Substitutions in a nanobody against a Chitinophagaceae copper chaperone

The target was a copper chaperone from Chitinophagaceae: MNILVFKTNIADAKHVKKVSPYIKEIDGIQKWNIDLHDVDKVLRVVVADDLAASYIEFVVQNAGYFCSELQD

The starting binder was a nanobody, numbered here sequentially along its chain: EVQLVESGGGLVQPGRSLTLSCAASGFTLSTDIVGWYRQAPGKQRELVAAIDDDDIDYADSVKGRFTISRDNAKNSIYLQMNSLRPEDTALYYCARDYEEDKIQKTVWGQGTQVTVSS

Here is the predicted structure of the unmutated complex.
């Protein structure tokens, strides 16, 4: 079980609703949330082992939003 | 307590049409994001169509052939599937996305099988 953390530009509840169906295509996600109060609009994803952060970035980017893994 | 129940699947010939239904119990669909997903054996789950109020998204592979709709009086979501192809063969299921305590959660139906074959 790993936690992956991303900076995004998902800015409000409407954007969360827009991206949610695309995130649900990804197998191995146990739960997720976006901290809309954070300036980085941090996406936190709890995943099973072996899910690549780059795949989550790709899916969110294809939904029309910035998404880049936070390294720290 | 909270359930989504799909129906309307079956075996059909290519080029024919089928209507899937997704009935909700234990909650009201009218304000939630609800979508149809499908999964064929050995493939990843893919979004087919999603509806949020009047905002509708379709997968490119089904645009122009499939129509999602919502009937709030019946607390149900439908998927009209026209011009069916063998590639549409999959387990189809609906899902409701909601937020609880700032965590994104999903309720899934059990699915209805659609098989398109001669």
């Amino acid at each position: 079980m790993n936690i992956l953390v991303f900076k995004t530009n998902i800015a409000d509840a409407k954007h969360v609703k827009k991206v949610s169906p695309y995130i649900k295509e990804i197998d191995g996600i146990q739960k997720w949330n976006i901290d809309l109060h954070d300036v980085d609009k941090v996406l936190r994803v709890v995943v099973a082992d072996d899910l690549a952060a780059s795949y989550i970035e790709f899916v969110v980017q294809n939904a029309g939003y910035f998404c880049s893994e936070l390294q720290d | 307590e909270v359930q989504l129940v799909e129906s309307g699947g079956g075996l059909v010939q290519p080029g024919r049409s089928l209507t899937l239904s997704c009935a909700a119990s234990g909650f009201t669909l009218s304000t939630d994001i609800v979508g149809w997903y499908r999964q064929a054996p050995g493939k990843q789950r893919e979004l087919v169509a999603a509806i949020d109020d009047d905002d509708i998204d379709y997968a490119d592979s089904v645009k122009g052939r499939f129509t999602i709709s919502r009937d709030n009086a019946k607390n149900s979501i439908y998927l009209q599937m026209n011009s069916l192809r063998p590639e549409d063969t999959a387990l189809y299921y609906c899902a409701r996305d909601y937020e609880e305590d700032k965590i994104q959660k999903t309720v899934w139906g059990q699915g209805t099988q659609v098989t398109v074959s001669s």

Every structure and every effect on binding described here was computed, and none was measured.

1. The binder variant I33->E, assessed against the target, showed a predicted loss in affinity. In the starting design, our first parent sequence, I33 in CDR1 rested against target K17. Glutamate might seem a natural partner for that lysine, but the variant could not be placed reliably, perhaps because a charge is costly in a partly covered spot.

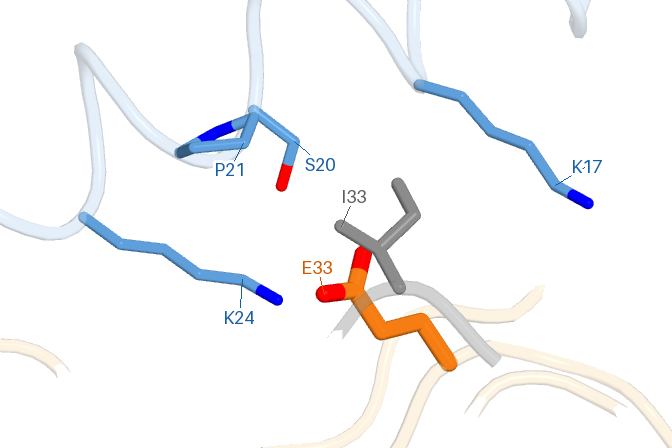
I33->E beside target K17, S20, P21 and K24, with the old side chain gray, the new one orange and target residues blue. Throughout, dashed lines are the polar contacts of just the one model drawn; the discussion ignores those that don't recur across predictions.

2. With I33->S, the modelled complex was about as tight as with the parent sequence, which was retained. Serine only grazed target K17 and P21, while binder D55 gained a salt bridge to target K14. A small, uncharged side chain seemed tolerable here, though the new bridge may have offset some lost packing.

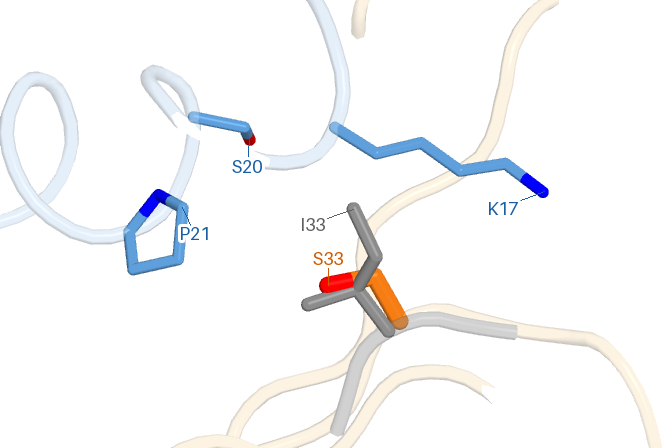
I33->S with target K17, S20 and P21.

3. The D97->H variant was predicted to be a worse binder than the parent sequence. D97, in CDR3, had hydrogen-bonded to target S20 and lain against target K24. With histidine, no dependable binding arrangement emerged, suggesting that a bulkier ring without the negative charge suited this site poorly.

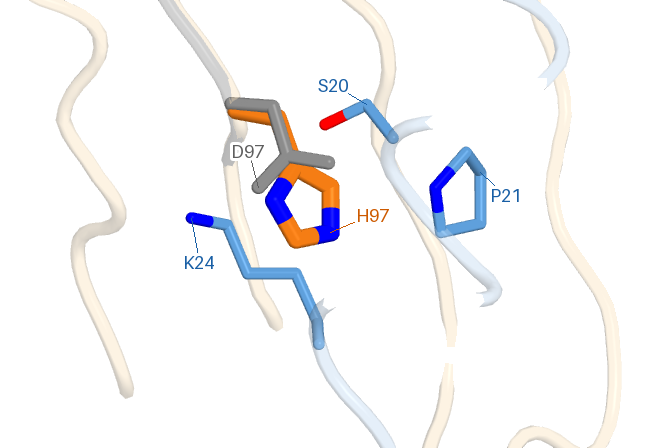
D97->H laid onto the earlier pose, with target S20, P21 and K24.

4. This round assessed D57->Y, K102->S and T106->Q together, and the binder underperformed the parent sequence in the prediction. D57, in CDR2, had made a salt bridge to target K18 and a hydrogen bond to target Y22. In CDR3, K102 had skimmed target N33 and H37, and T106 had leaned on target K24. The variant's placement was uncertain, and no single substitution could be blamed.

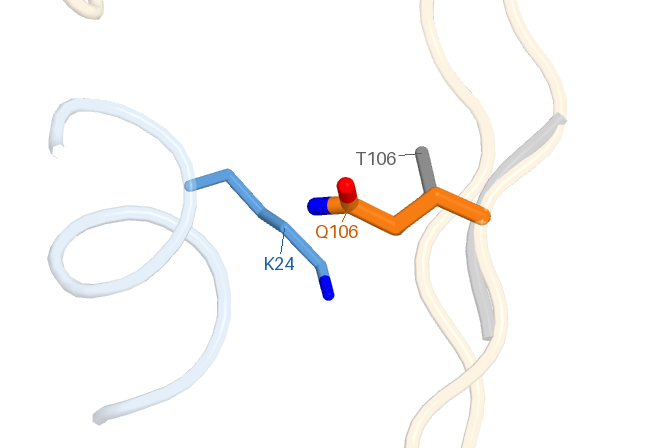
T106->Q laid onto the earlier pose, beside target K24.

5. For the variant with D52->S, D97->R and I103->V, predicted binding deteriorated. D52, in CDR2, had only brushed target K17, while I103, in CDR3, had covered target K31 and N33. No clear new contacts could be read. Arginine at binder position 97 might have repelled target K24, but its effect was not isolated.

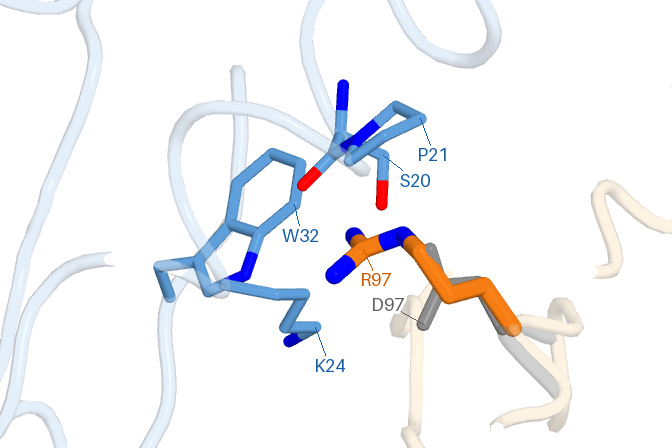
D97->R laid onto the earlier pose, with target S20, P21, K24 and W32.

6. After I33->W, the binder was expected to lose affinity relative to the parent sequence. Isoleucine's contact with target K17 gave way to a complex with no settled geometry. Since serine had been tolerated, tryptophan was plausibly too large for the space.

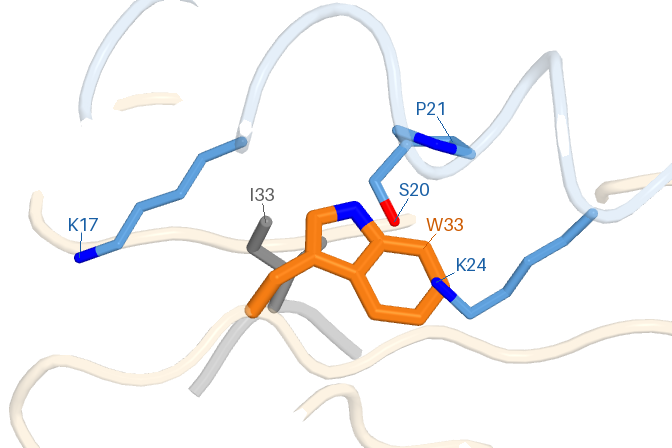
I33->W with target K17, S20, P21 and K24.

7. Variant D55->N, in CDR2, showed essentially no change in computed affinity and was not kept. Aspartate had only just reached target K18, and asparagine found no steady partner. Binder Q104 also lost its contact with target V16, so neither contact appeared to matter much.

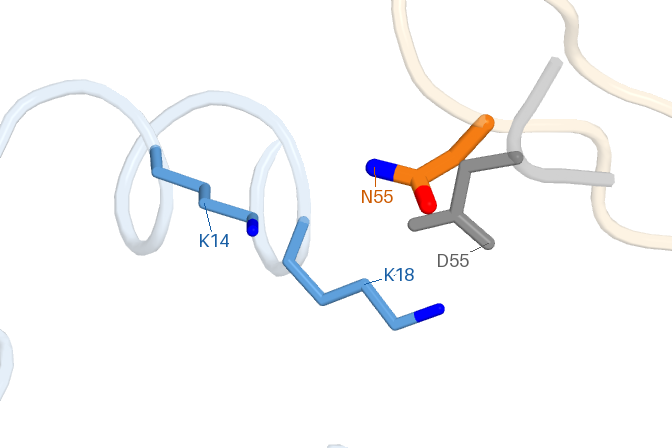
D55->N with target K14 and K18.

8. The complex bearing Q104->P was predicted to be looser than that of the parent sequence. Q104, in CDR3, had sat against target V16 and W32 and shared a backbone-to-backbone hydrogen bond with W32. Proline lacks an amide hydrogen and restricts the backbone, so it may have disrupted that pairing, although the modelled complex was too uncertain to show this.

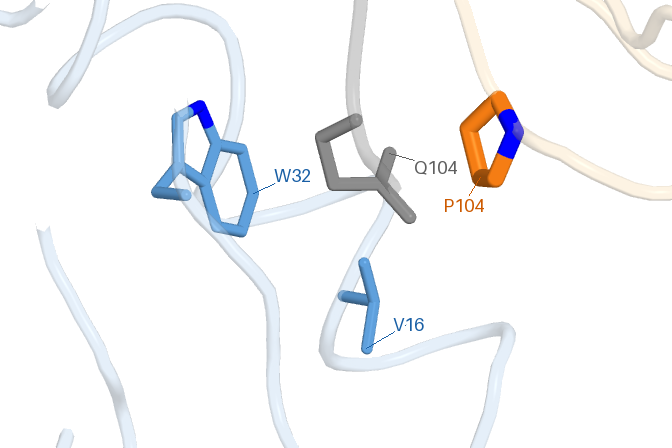
Q104->P laid onto the earlier pose, with target V16 and W32.

9. The variant combining I33->D, D57->V and D97->L was a worse predicted binder than the parent sequence. The original residues had engaged target K17, K18, S20, Y22 and K24, and the variant found no convincing fit. An acid at binder position 33 and the removal of D97 both echoed earlier losses, so this round said little about valine at 57.

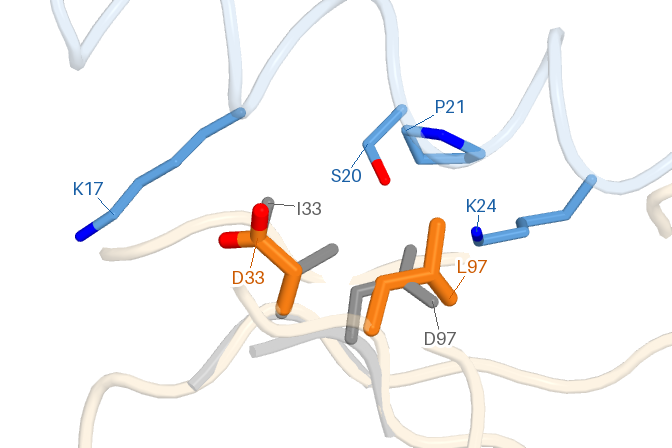
D97->L and I33->D laid onto the earlier pose, with target K17, S20, P21 and K24.

10. D97->N was assessed alone, and the modelled binder underperformed the parent sequence. Asparagine is close to aspartate in size and can still form hydrogen bonds, yet the arrangement against target S20 and K24 was no longer reliably recovered. This pointed to the negative charge as the important feature.

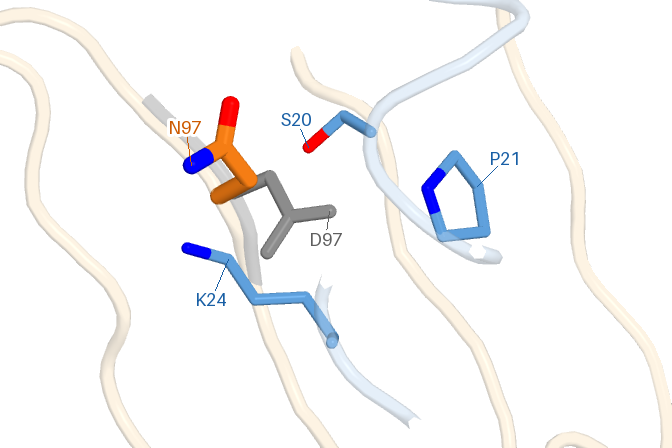
D97->N laid onto the earlier pose, with target S20, P21 and K24.

11. For the variant with D52->W, I103->W and K105->E, predicted binding improved greatly, and it became the parent sequence. Where binder D52 had hardly reached target K17, W52 lay across K17, K18 and P21. Binder W103 kept isoleucine's contacts with target K31 and N33 and added W32, R44 and V46 on the strands. E105, in CDR3, lightly touched target Q30 and K31, where lysine had made no steady contact. Elsewhere, binder D53 gained a salt bridge to target K17, and binder Q104 lost touch with target V16. Broad aromatic rings can cover proline, valine and the hydrocarbon stems of lysine and arginine, which may explain the gain, but none of the three substitutions was tested alone.

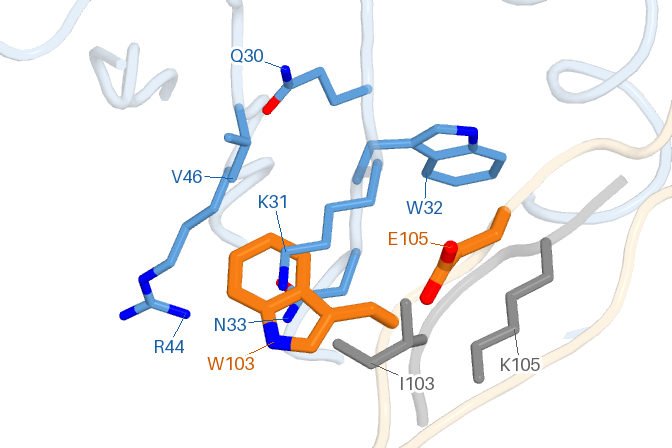
I103->W and K105->E with target Q30, K31, W32, N33, R44 and V46.

12. After D97->T, Q104->W and T106->Q, the binder showed a large predicted loss in affinity relative to the new parent sequence. There, D97 had both a hydrogen bond to target S20 and a salt bridge to target K24, whereas T97 offered only a hydrogen bond to K24. Binder W104 kept the backbone pairing with target W32 and reached V16, and binder Q106 still met target K24. Binder Y37 gained contact with target E25, and binder R96 a backbone hydrogen bond to target K24. The missing charge may have outweighed these additions, though the substitutions were not separated.

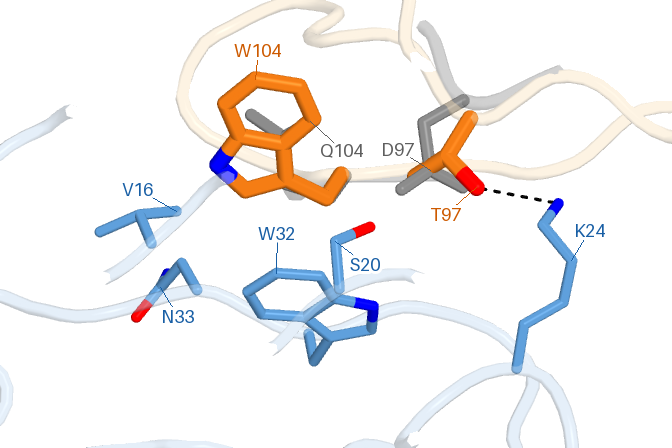
Q104->W and D97->T with target V16, S20, K24, W32 and N33.

13. Variant T106->D showed a large loss in computed affinity. Threonine had nestled against target K24, and with aspartate the binder had no well-defined position. A nearby lysine was again no guarantee that an acid would help, possibly because this position met the lysine's hydrocarbon stem.

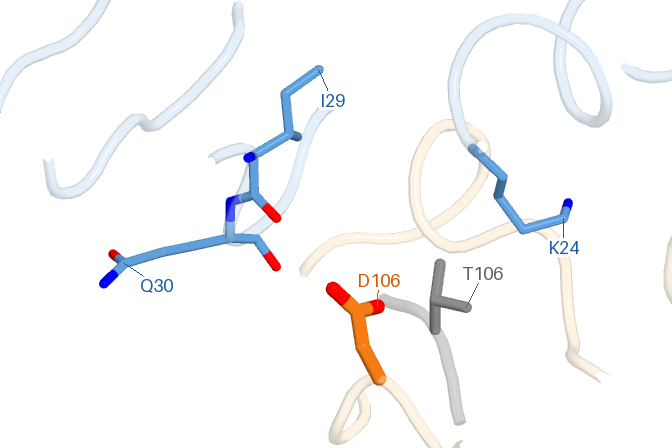
T106->D laid onto the earlier pose, with target K24, I29 and Q30.

14. With D97->H, now made in the parent sequence from round 11, the complex was predicted to be far looser. Aspartate had bonded to target S20 and K24, while the histidine variant again could not be positioned with confidence. The added tryptophans apparently had not made the aspartate dispensable.

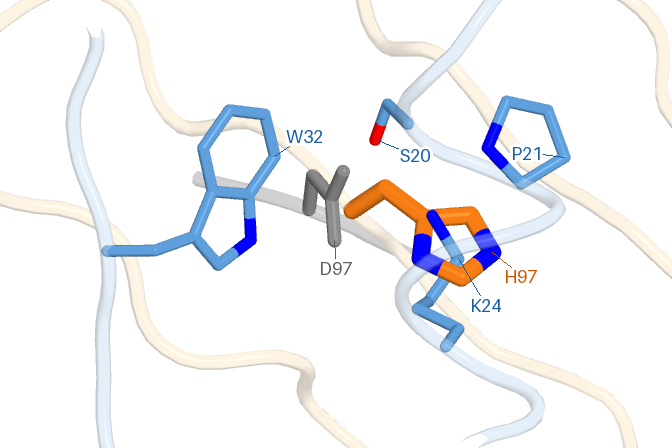
D97->H laid onto the earlier pose, with target S20, P21, K24 and W32.

15. The I33->V variant was a better predicted binder than the parent sequence and replaced it. Isoleucine by now touched both target K17 and P21, and valine did the same, so the contacts did not explain the gain. A slightly smaller nonpolar side chain may simply have fitted more easily.

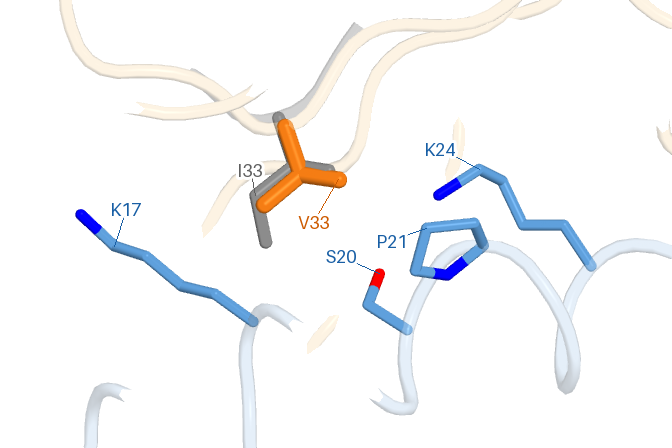
I33->V with target K17, S20, P21 and K24.

16. D57->I was assessed next, and the binder was predicted to outperform the parent sequence, so the substitution was carried forward. The salt bridge to target K18 and hydrogen bond to target Y22 were exchanged for packing against P21 and Y22. Covering those two rings was plausibly worth more than polar bonds that compete with water. Tyrosine and valine had been tried here only alongside other substitutions, so those losses did not contradict this reading.

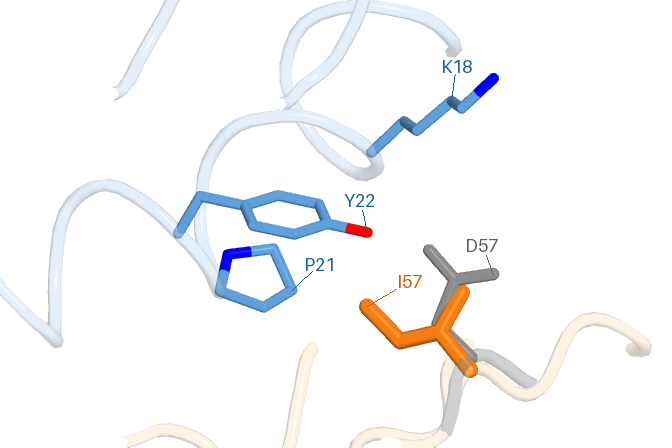
D57->I with target K18, P21 and Y22.

17. For the D54->E variant, predicted binding deteriorated, and the parent sequence stood. Neither side chain at this CDR2 position made a lasting contact with the target, so the contacts left the loss unexplained.

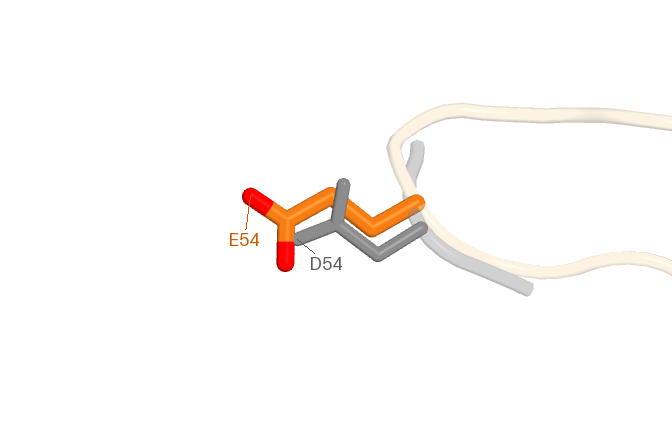
D54->E, with no target residue close enough to be drawn.

The best design overall came from round 16 and carried I33->V, D52->W, D57->I, I103->W and K105->E. It was predicted to bind far better than the starting design, with moderate confidence in its modelled interface.

Its sequence was: EVQLVESGGGLVQPGRSLTLSCAASGFTLSTDVVGWYRQAPGKQRELVAAIWDDDIIYADSVKGRFTISRDNAKNSIYLQMNSLRPEDTALYYCARDYEEDKWQETVWGQGTQVTVSS

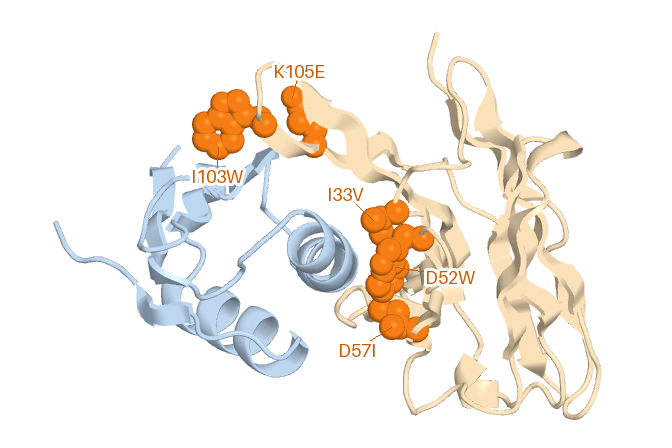
The whole final complex, with the target pale blue, the binder pale orange and side chains that differ from the start as orange spheres.

Along the target's helical stretch from K17 to Y22, the predictions favored nonpolar cover from the binder: a compact valine at 33, isoleucine at 57 and tryptophan at 52. On the target's strands they favored binder W103, beside the backbone pairing of binder Q104 with target W32. The two tryptophans were supported only as a set with E105.

Around target K24, they favored aspartate at binder position 97, which also bonded to target S20, with binder A95, T106 and W108 packed against the lysine. The binder's framework residues Y37, R45 and L47 held the target between P21 and I26, and binder Q44 bonded to target Y55, though none of these four was varied.

The predictions argued against replacing binder D97, even with asparagine, and against acids at 33 or 106, tryptophan at 33, proline at 104 and glutamate at 54. On this lysine-rich surface, they favored one well-placed acid amid close nonpolar packing over an acid facing every lysine.